# Changing a minibinder against an Acinetobacter DUF4882 protein

The target was a DUF4882 family protein from Acinetobacter guillouiae, possibly one domain of it.

Target sequence: MLEPHQYHASTSSFAQSYKNYINGTNNTILGDKNLSSTGMYAVELKIDNFADIPIGSHSGNQSGVYTLGYNFYGIKNGNLKYGGFVWLTNSDDTKTKKVYVSFSDLGAGINYEKEFDIAYSSANNYKIGLYLDQDSKQIGINLNGIDKGYINNTPLSDSATQISFQMFGLVGGYPTSLIGTYQPRETLIFERSQMTLNYSSNTKDICENTI

Starting binder: SSFPFLFFLIVKNPKGRPRMKAVETLDEFMDEILELVDRIANSPPSKRAALAAILHYNIEEVREELEDMPEEIREELEEFVENALEEAERIMRR

The predicted pose of the binder on its target:
Amino acid sequence: MLEPHQYHASTSSFAQSYKNYINGTNNTILGDKNLSSTGMYAVELKIDNFADIPIGSHSGNQSGVYTLGYNFYGIKNGNLKYGGFVWLTNSDDTKTKKVYVSFSDLGAGINYEKEFDIAYSSANNYKIGLYLDQDSKQIGINLNGIDKGYINNTPLSDSATQISFQMFGLVGGYPTSLIGTYQPRETLIFERSQMTLNYSSNTKDICENTI
Amino acid sequence: SSFPFLFFLIVKNPKGRPRMKAVETLDEFMDEILELVDRIANSPPSKRAALAAILHYNIEEVREELEDMPEEIREELEEFVENALEEAERIMRR
């Protein structure tokens, strides 16, 4: 059984405050970056070298799966308001790649989720934009330059004024013979000047909003 | 007085689409883990690796925090997750 995931270090404020919350030494959770209560924000995920895993190529009669992406958490006034993820997955039971977006509205007790097929790229490179509409309290996605719109049709019960990200990787059923030859890379881009996808007018980055 | 228990787990809806679920009690966490183990056991061998990877992810999220939990919760959780992983490994070996 393969080691299931990869993390980039969260910023210390979220990770430490969450740890203190669950051990009972603190009753608030801090995010890593500030958001205004209004306006539009984007973050862009770049995935490189995310090749297909061939169906039926594994010894031992097991399917492989490989997922990269990140989790995100919205915080307001020390309380978690929503938590979710953006994943690009490569499953061996189809020859397609899928993007999954899901998040839970803790205040409303509602889950939102969508899946999308993503076009193959000969270079196996992908860009996924997540945009946070603080005015409408909706979260949307852009896949390789195609706007897929908002994921939640109903506004979140509360907007976040802080946000945190946790890089994510998940591998299962991957034969050891492929280790070292299949090395995709993910980079979460916060700086507007490094983003390449189109977003709505006046969309901001969160680079200068570090807590 | 109450110990805040809050974790975000990856679960599968009935159609196999992954989603994030907040679990806010020890019982909810244990129920979701047992459901994953049951799903591994009832899945064809070709699907078990992906489910086992999700199981490991969910358990690792809790394991990273076990040292900081109150002793009574930590001891119960530590035994529970070890048993769940052992059962999943047993199923995977068959």
């Amino acid at each position: 059984m393969l080691e299931p995931h990869q993390y980039h270090a969260s910023t210390s404020s979220f990770a430490q405050s969450y740890k203190n919350y669950i051990n009972g030494t603190n009753n608030t959770i801090l995010g890593d970056k500030n958001l205004s209560s209004t306006g539009m924000y984007a973050v862009e995920l770049k995935i490189d070298n995310f090749a297909d895993i061939p169906i039926g190529s594994h010894s031992g009669n097991q399917s492989g799966v490989y997922t990269l992406g990140y989790n995100f958490y919205g915080i307001k006034n020390g309380n978690l308001k929503y938590g979710g993820f953006v994943w690009l997955t490569n499953s061996d039971d189809t020859k397609t790649k899928k993007v999954y977006v899901s998040f839970s509205d803790l205040g409303a007790g509602i889950n939102y989720e969508k899946e999308f097929d993503i076009a193959y790229s000969s270079a196996n490179n992908y860009k996924i934009g997540l945009y946070l509409d603080q005015d409408s309290k909706q979260i949307g996605i852009n896949l390789n330059g195609i706007d897929k719109g908002y994921i939640n049709n109903t506004p979140l019960s509360d907007s976040a004024t802080q946000i945190s990200f946790q890089m994510f990787g998940l591998v299962g059923g991957y034969p050891t013979s492929l280790i070292g030859t299949y090395q995709p890379r993910e980079t979460l881009i916060f700086e507007r000047s490094q983003m390449t996808l189109n977003y709505s007018s006046n969309t901001k980055d969160i680079c200068e909003n570090t807590i | 007085s109450s110990f805040p228990f809050l974790f975000f787990l990856i679960v599968k809806n009935p159609k196999g689409r992954p989603r994030m679920k907040a679990v806010e009690t020890l019982d909810e966490f244990m129920d979701e883990i047992l459901e994953l183990v049951d799903r591994i056991a009832n899945s064809p061998p070709s699907k078990r690796a992906a489910l086992a990877a999700i199981l490991h992810y969910n358990i690792e999220e809790v394991r990273e925090e076990l040292e900081d939990m109150p002793e009574e919760i930590r001891e119960e959780l530590e035994e529970f997750v070890e048993n769940a992983l052992e059962e999943a490994e047993r199923i995977m070996r068959r």

All structures and outcomes here came from computation, not experiment.

## Trial 1: L6G + F8Y + N13A + I54T

The binder's loop residue L6 lay against target Y21 and L80, and its first-strand F8 against target Y73, L80, G83 and L106. Binder N13 hydrogen-bonded to target E113, while I54 grazed target L170.

Probably, these changes left the binder holding the target far less tightly. No reliable pose emerged. Stripping away leucine's side chain and adding a hydroxyl at F8 may have spoiled a hydrophobic patch.

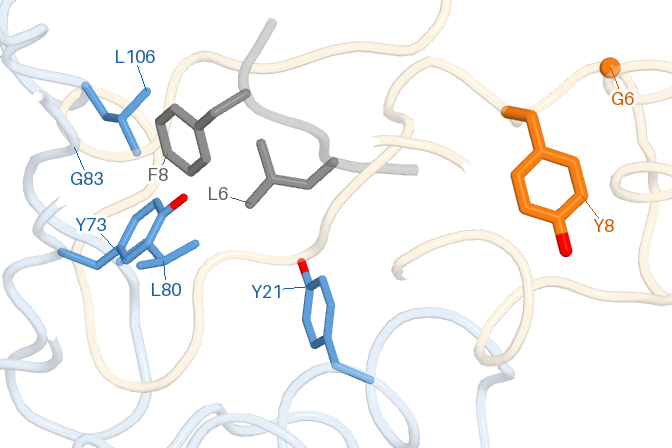
F8Y and L6G overlaid on the earlier pose near target Y21, Y73 and L80, with old side chains gray, new ones orange and target residues blue. Here and below, any dashes link polar atoms that lie close in one sampled model; the discussion ignores those that don't recur across predictions.

## Trial 2: F3M + R19P

Binder F3, in the opening loop, touched target I22. R19, in the binder's second strand, leaned on target E113.

The pair made for a much worse predicted binder, with no dependable pose. Proline lacks a backbone NH and fits strands poorly, making R19P the likelier culprit.

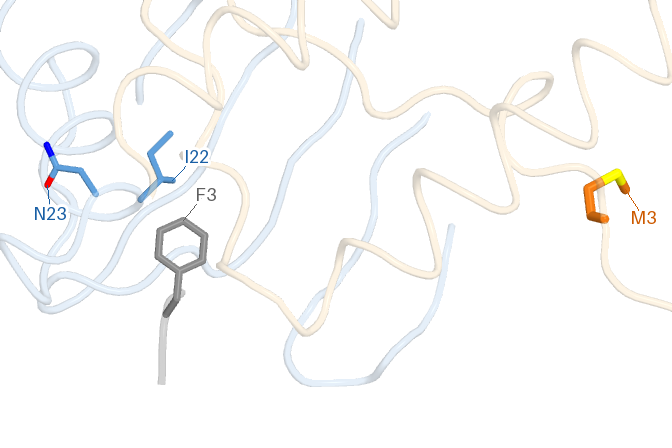
F3M overlaid on the earlier pose beside target I22 and N23.

## Trial 3: L6Y + P18K + R19L + H56Y

Besides L6 and R19, this trial altered binder P18, which rested on target W87 and Y100, and H56, which touched target P4.

Versus the starting design, the variant was predicted to bind far more weakly. Its placement was uncertain, though a charged lysine may have suited those aromatic rings less well than proline.

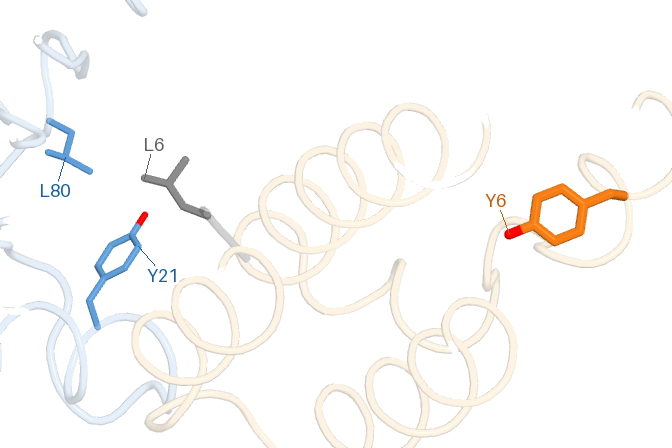
L6Y overlaid on the earlier pose near target Y21 and L80.

## Trial 4: Y57F + E61D

In the binder's second helix, Y57 hydrogen-bonded to target N71 and touched target F168. Binder E61 had no steady partner.

Probably, Y57F + E61D left the binder gripping more tightly, and it became the current lead. F57 met target Q6 and F168, while D61 brushed target H8. Farther along, binder E67 gained a salt bridge to target K19. The ring's contact with F168 may have mattered more than its hydroxyl.

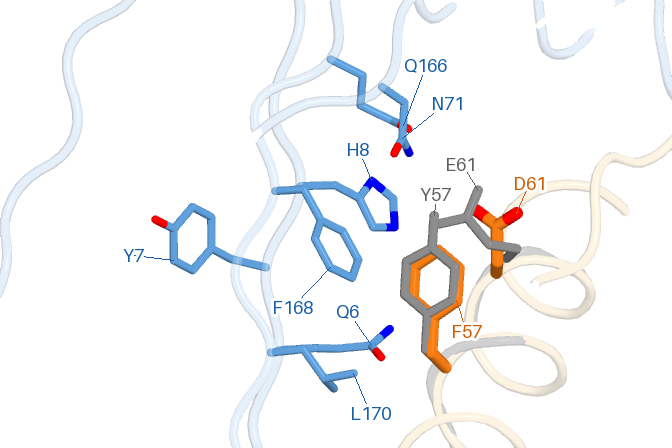
Y57F and E61D near target Q6, H8, N71 and F168.

## Trial 5: P4K + R19V + S46R + D61Q

Binder P4 skimmed target I22, R19 leaned on target E113, and D61 brushed target H8. S46, in the second helix, made a backbone hydrogen bond with target S63.

These changes made for a better predicted binder, and all were carried forward. K4 lay against target Y21 and hydrogen-bonded to target I22 and N27. R46 added a salt bridge to target D93, V19 still touched E113, and Q61 had no steady contact. The new polar links plausibly helped, as might valine's preference for strands.

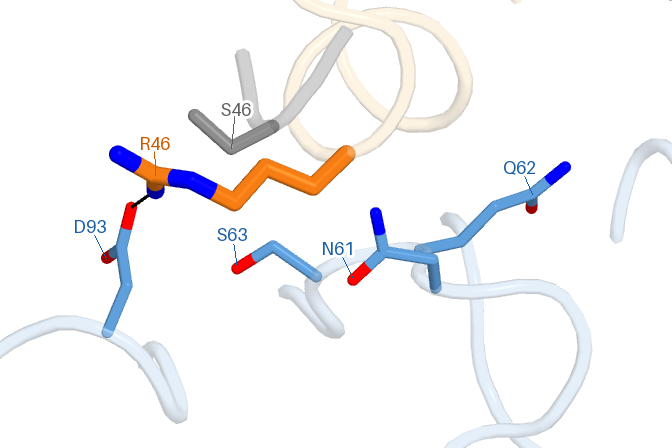
S46R among target N61, Q62, S63 and D93.

## Trial 6: K4R + A49S

Binder K4 held target Y21, I22 and N27, while helical A49 just reached target Q62 and G172.

Variant and current lead were predicted to bind about equally, so the lead stayed. R4 kept the backbone bond to I22, and S49 hydrogen-bonded to Q62. Position 4 apparently accepted either long, basic side chain.

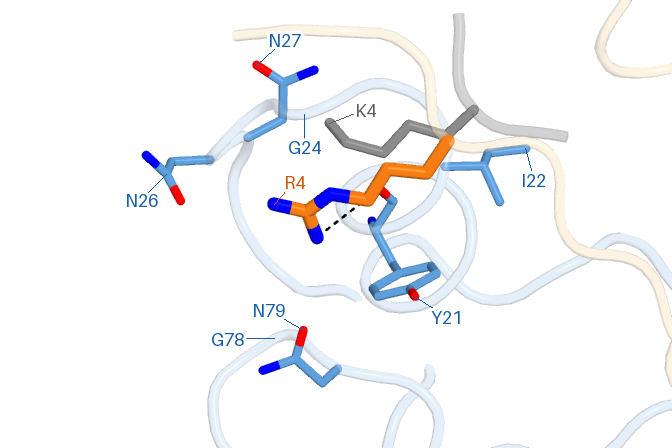
K4R near target Y21, I22 and N27.

## Trial 7: F8K + N13G + I54M + D68E

Binder F8 occupied the patch around target L80, N13 bonded to target E113, and I54 grazed target L170. Binder D68 formed a salt bridge with target K19.

Probably, this set left binding far weaker. K8 kept target Y73 and L80 but lost G83 and L106, while G13 and M54 held nothing steadily. E68 touched K19 without the salt bridge. Putting charge into a hydrophobic patch was one likely cost.

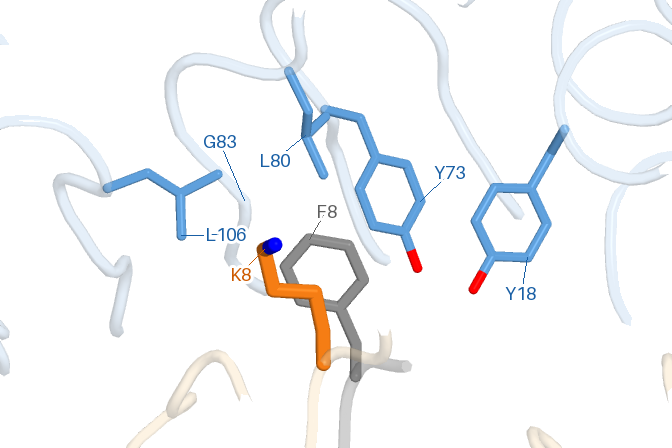
F8K near target Y73, L80, G83 and L106.

## Trial 8: L6M + F8K

Binder L6 and F8 both touched target L80, with L6 also making a backbone hydrogen bond to target Y18.

The pair made for a far worse predicted binder, without a trustworthy pose. F8K had now appeared in two large losses, suggesting that lysine could not stand in for the ring.

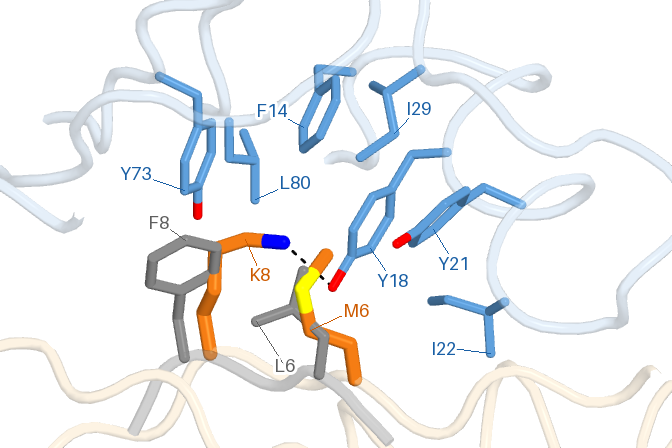
F8K and L6M near target Y18, Y21, Y73 and L80.

## Trial 9: K4L + P18E + M20W + M92N

Binder K4 held target Y21 and I22, and P18 rested on target F85, W87 and Y100. Second-strand M20 lay across target N71, G83, G84 and F85, while third-helix M92 grazed target L2.

Versus the current lead, predicted binding was much weaker, and no convincing pose formed. Tryptophan may have crowded methionine's site, and glutamate put charge against aromatic rings.

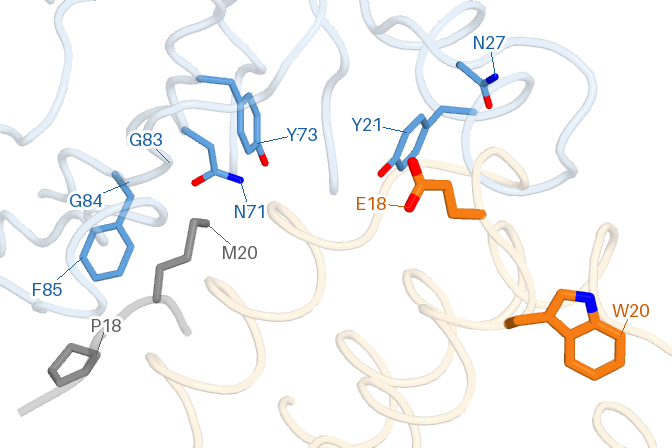
M20W and P18E overlaid on the earlier pose, with target N71, G83, G84 and F85.

## Trial 10: L6Y + P18Y

Binder L6 touched target Y21 and L80, and P18 sat on the target's aromatic trio of F85, W87 and Y100.

Probably, L6Y + P18Y left the binder less tightly attached. Y6 kept leucine's contacts, but the tyrosine at binder position 18 lost F85. Neighboring binder R17 lost its salt bridge to target E113, so the larger ring may have nudged the strand.

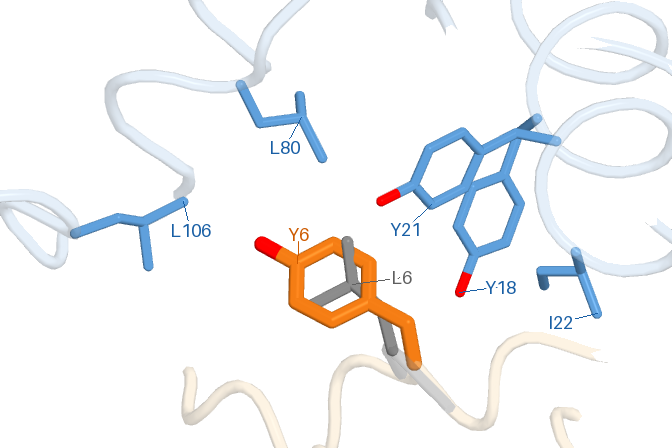
L6Y near target Y18, Y21, I22 and L80.

## Trial 11: L6Y + F7L + A22I + F57Y

Binder L6 touched target L80, F7 skimmed target Y18 and I22, and A22 met target L106. Binder F57 lay against target Y7 and F168.

These changes made for a much worse predicted binder. Y6 swapped L80 for I22, L7 and I22 of the binder kept their predecessors' contacts, and Y57 traded target Y7 for a hydrogen bond to target N71. Restoring that bond did not rescue the variant, and every L6Y design had fared poorly.

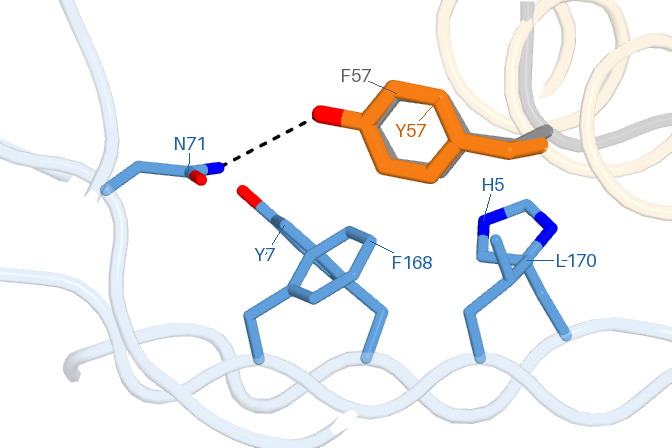
F57Y near target Y7, N71 and F168.

## Trial 12: N13Y + A50L

Binder N13 hydrogen-bonded to target E113, and helical A50 sat against target V65.

Versus the current lead, the variant was predicted to bind far more weakly. Y13 lost the bond and only brushed target Y100. L50 still touched V65, but binder M20 lost its backbone bond to target S102. The bulkier residues may have disturbed a close fit.

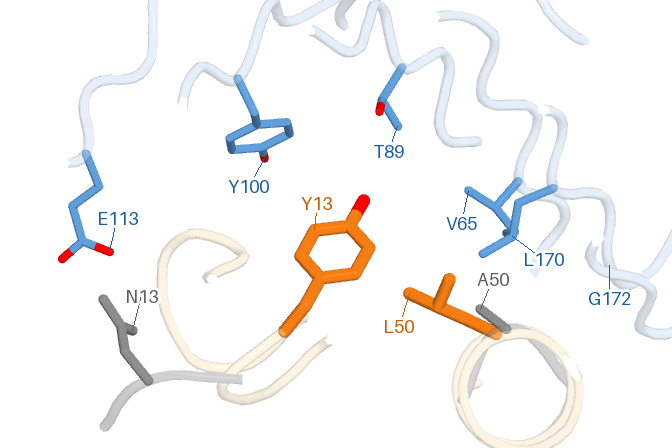
A50L and N13Y near target V65, Y100 and E113.

## Trial 13: L6V + E64Q

Binder L6 contacted target Y18, Y21 and L80, while helical E64 only grazed target K19.

Probably, L6V + E64Q left the binder holding on more tightly, and it became the current lead. V6 kept Y18 and L80 and exchanged Y21 for target L106. Binder F8 gained target S104, while Q64 still grazed K19. A compact, branched side chain may have let this region settle closer.

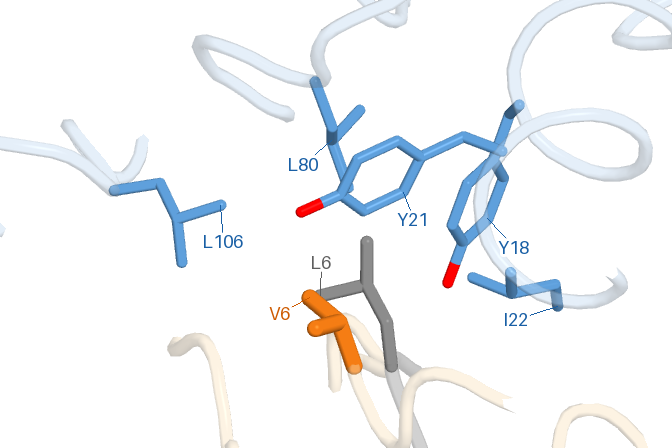
L6V near target Y18, Y21, L80 and L106.

## Trial 14: F7A + M92F

Binder F7 lay against target I22, and M92 against target L2 and Y7.

The pair made for a far worse predicted binder. A7 only skimmed target Y18, and F92 lost target Y7. Binder K4 and V6 also lost their backbone bonds to the target, suggesting that the ring at position 7 had braced the opening loop.

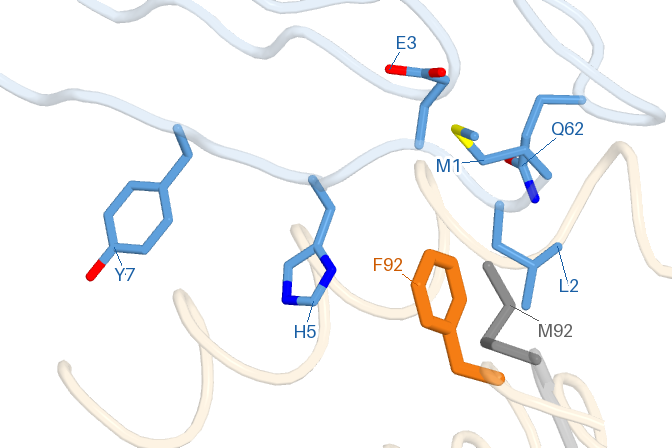
M92F near target L2, Y7 and Q62.

## Trial 15: N13H + M20D + A22V + Q64R

Binder N13 bonded to target E113, and Q64 grazed target K19. Binder M20 lay against target G84 and F85, and its backbone and A22's bonded to target S102 and S104, respectively.

Versus the current lead, predicted binding was far weaker, with no reliable pose. Burying aspartate in methionine's place was a plausible cause.

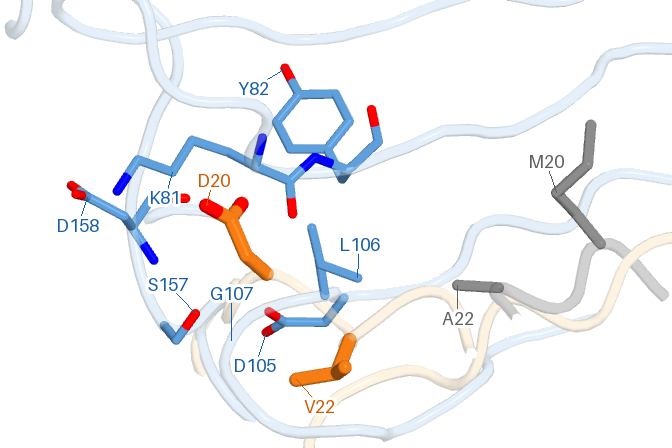
M20D and A22V overlaid on the earlier pose, with target Y82, D105 and L106.

## Trial 16: E24F + A50R

The binder's loop residue E24 touched target L106, and A50 sat against target V65.

Probably, E24F + A50R left binding weaker. F24 kept L106, but R50 left V65 and hydrogen-bonded to the backbone of target N90. As with leucine, position 50 seemed short of room.

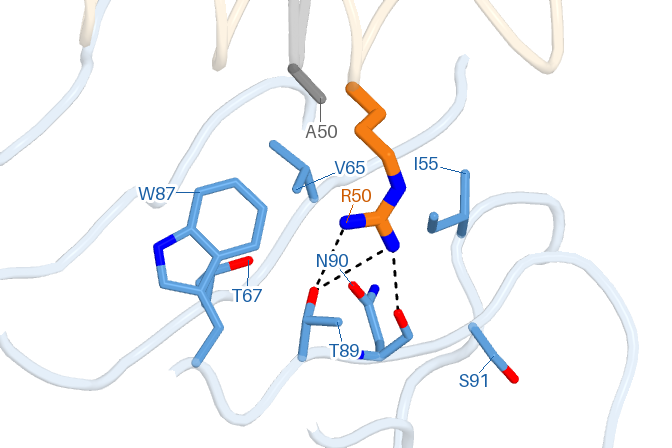
A50R near target V65, W87 and N90.

## Trial 17: R17G + D27N

Binder R17, in the second strand, lay against target Y100 and formed salt bridges with target E113 and E115. First-helix D27 had no steady target contact.

The pair made for a much worse predicted binder, with no dependable pose. Losing arginine's charge pairing was the likelier cause, perhaps compounded by glycine's flexibility.

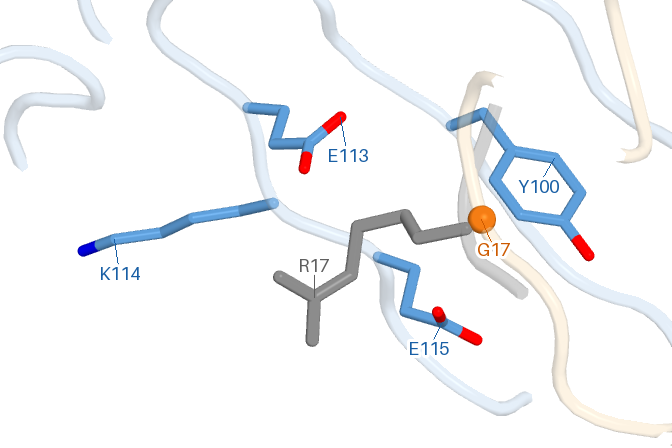
R17G near target Y100, E113 and E115.

## What this target wants

The best design came from trial 13 and carried P4K + L6V + R19V + S46R + Y57F + E61Q + E64Q. It was predicted to bind far better than the start, with a confidently modelled interface.

Final binder: SSFKFVFFLIVKNPKGRPVMKAVETLDEFMDEILELVDRIANSPPRKRAALAAILHFNIEQVRQELEDMPEEIREELEEFVENALEEAERIMRR

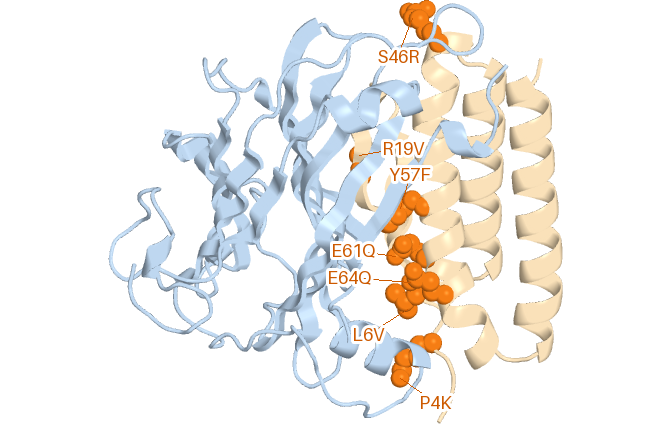
The final complex, with the target pale blue, the binder pale orange and changed side chains as orange spheres.

Changes always came in groups, so single-position preferences remain inferences. At the binder's start, the predictions favor lysine or arginine at 4, compact valine at 6 and phenylalanines at 7 and 8, covering target Y18, I22, Y73 and L80. Along the strands, they favor N13 and R17 facing the target's acidic E113 and E115, P18 on its aromatic trio, valine at 19, and M20 against target G84 and F85. In the second helix, they favor R46 near target D93, small A50 against target V65, and F57 against target F168.

The predictions disfavor charge at binder positions 8, 18 and 20, tyrosine at 6, extra bulk at 20, 22 and 50, proline at 19, and giving up N13 or R17.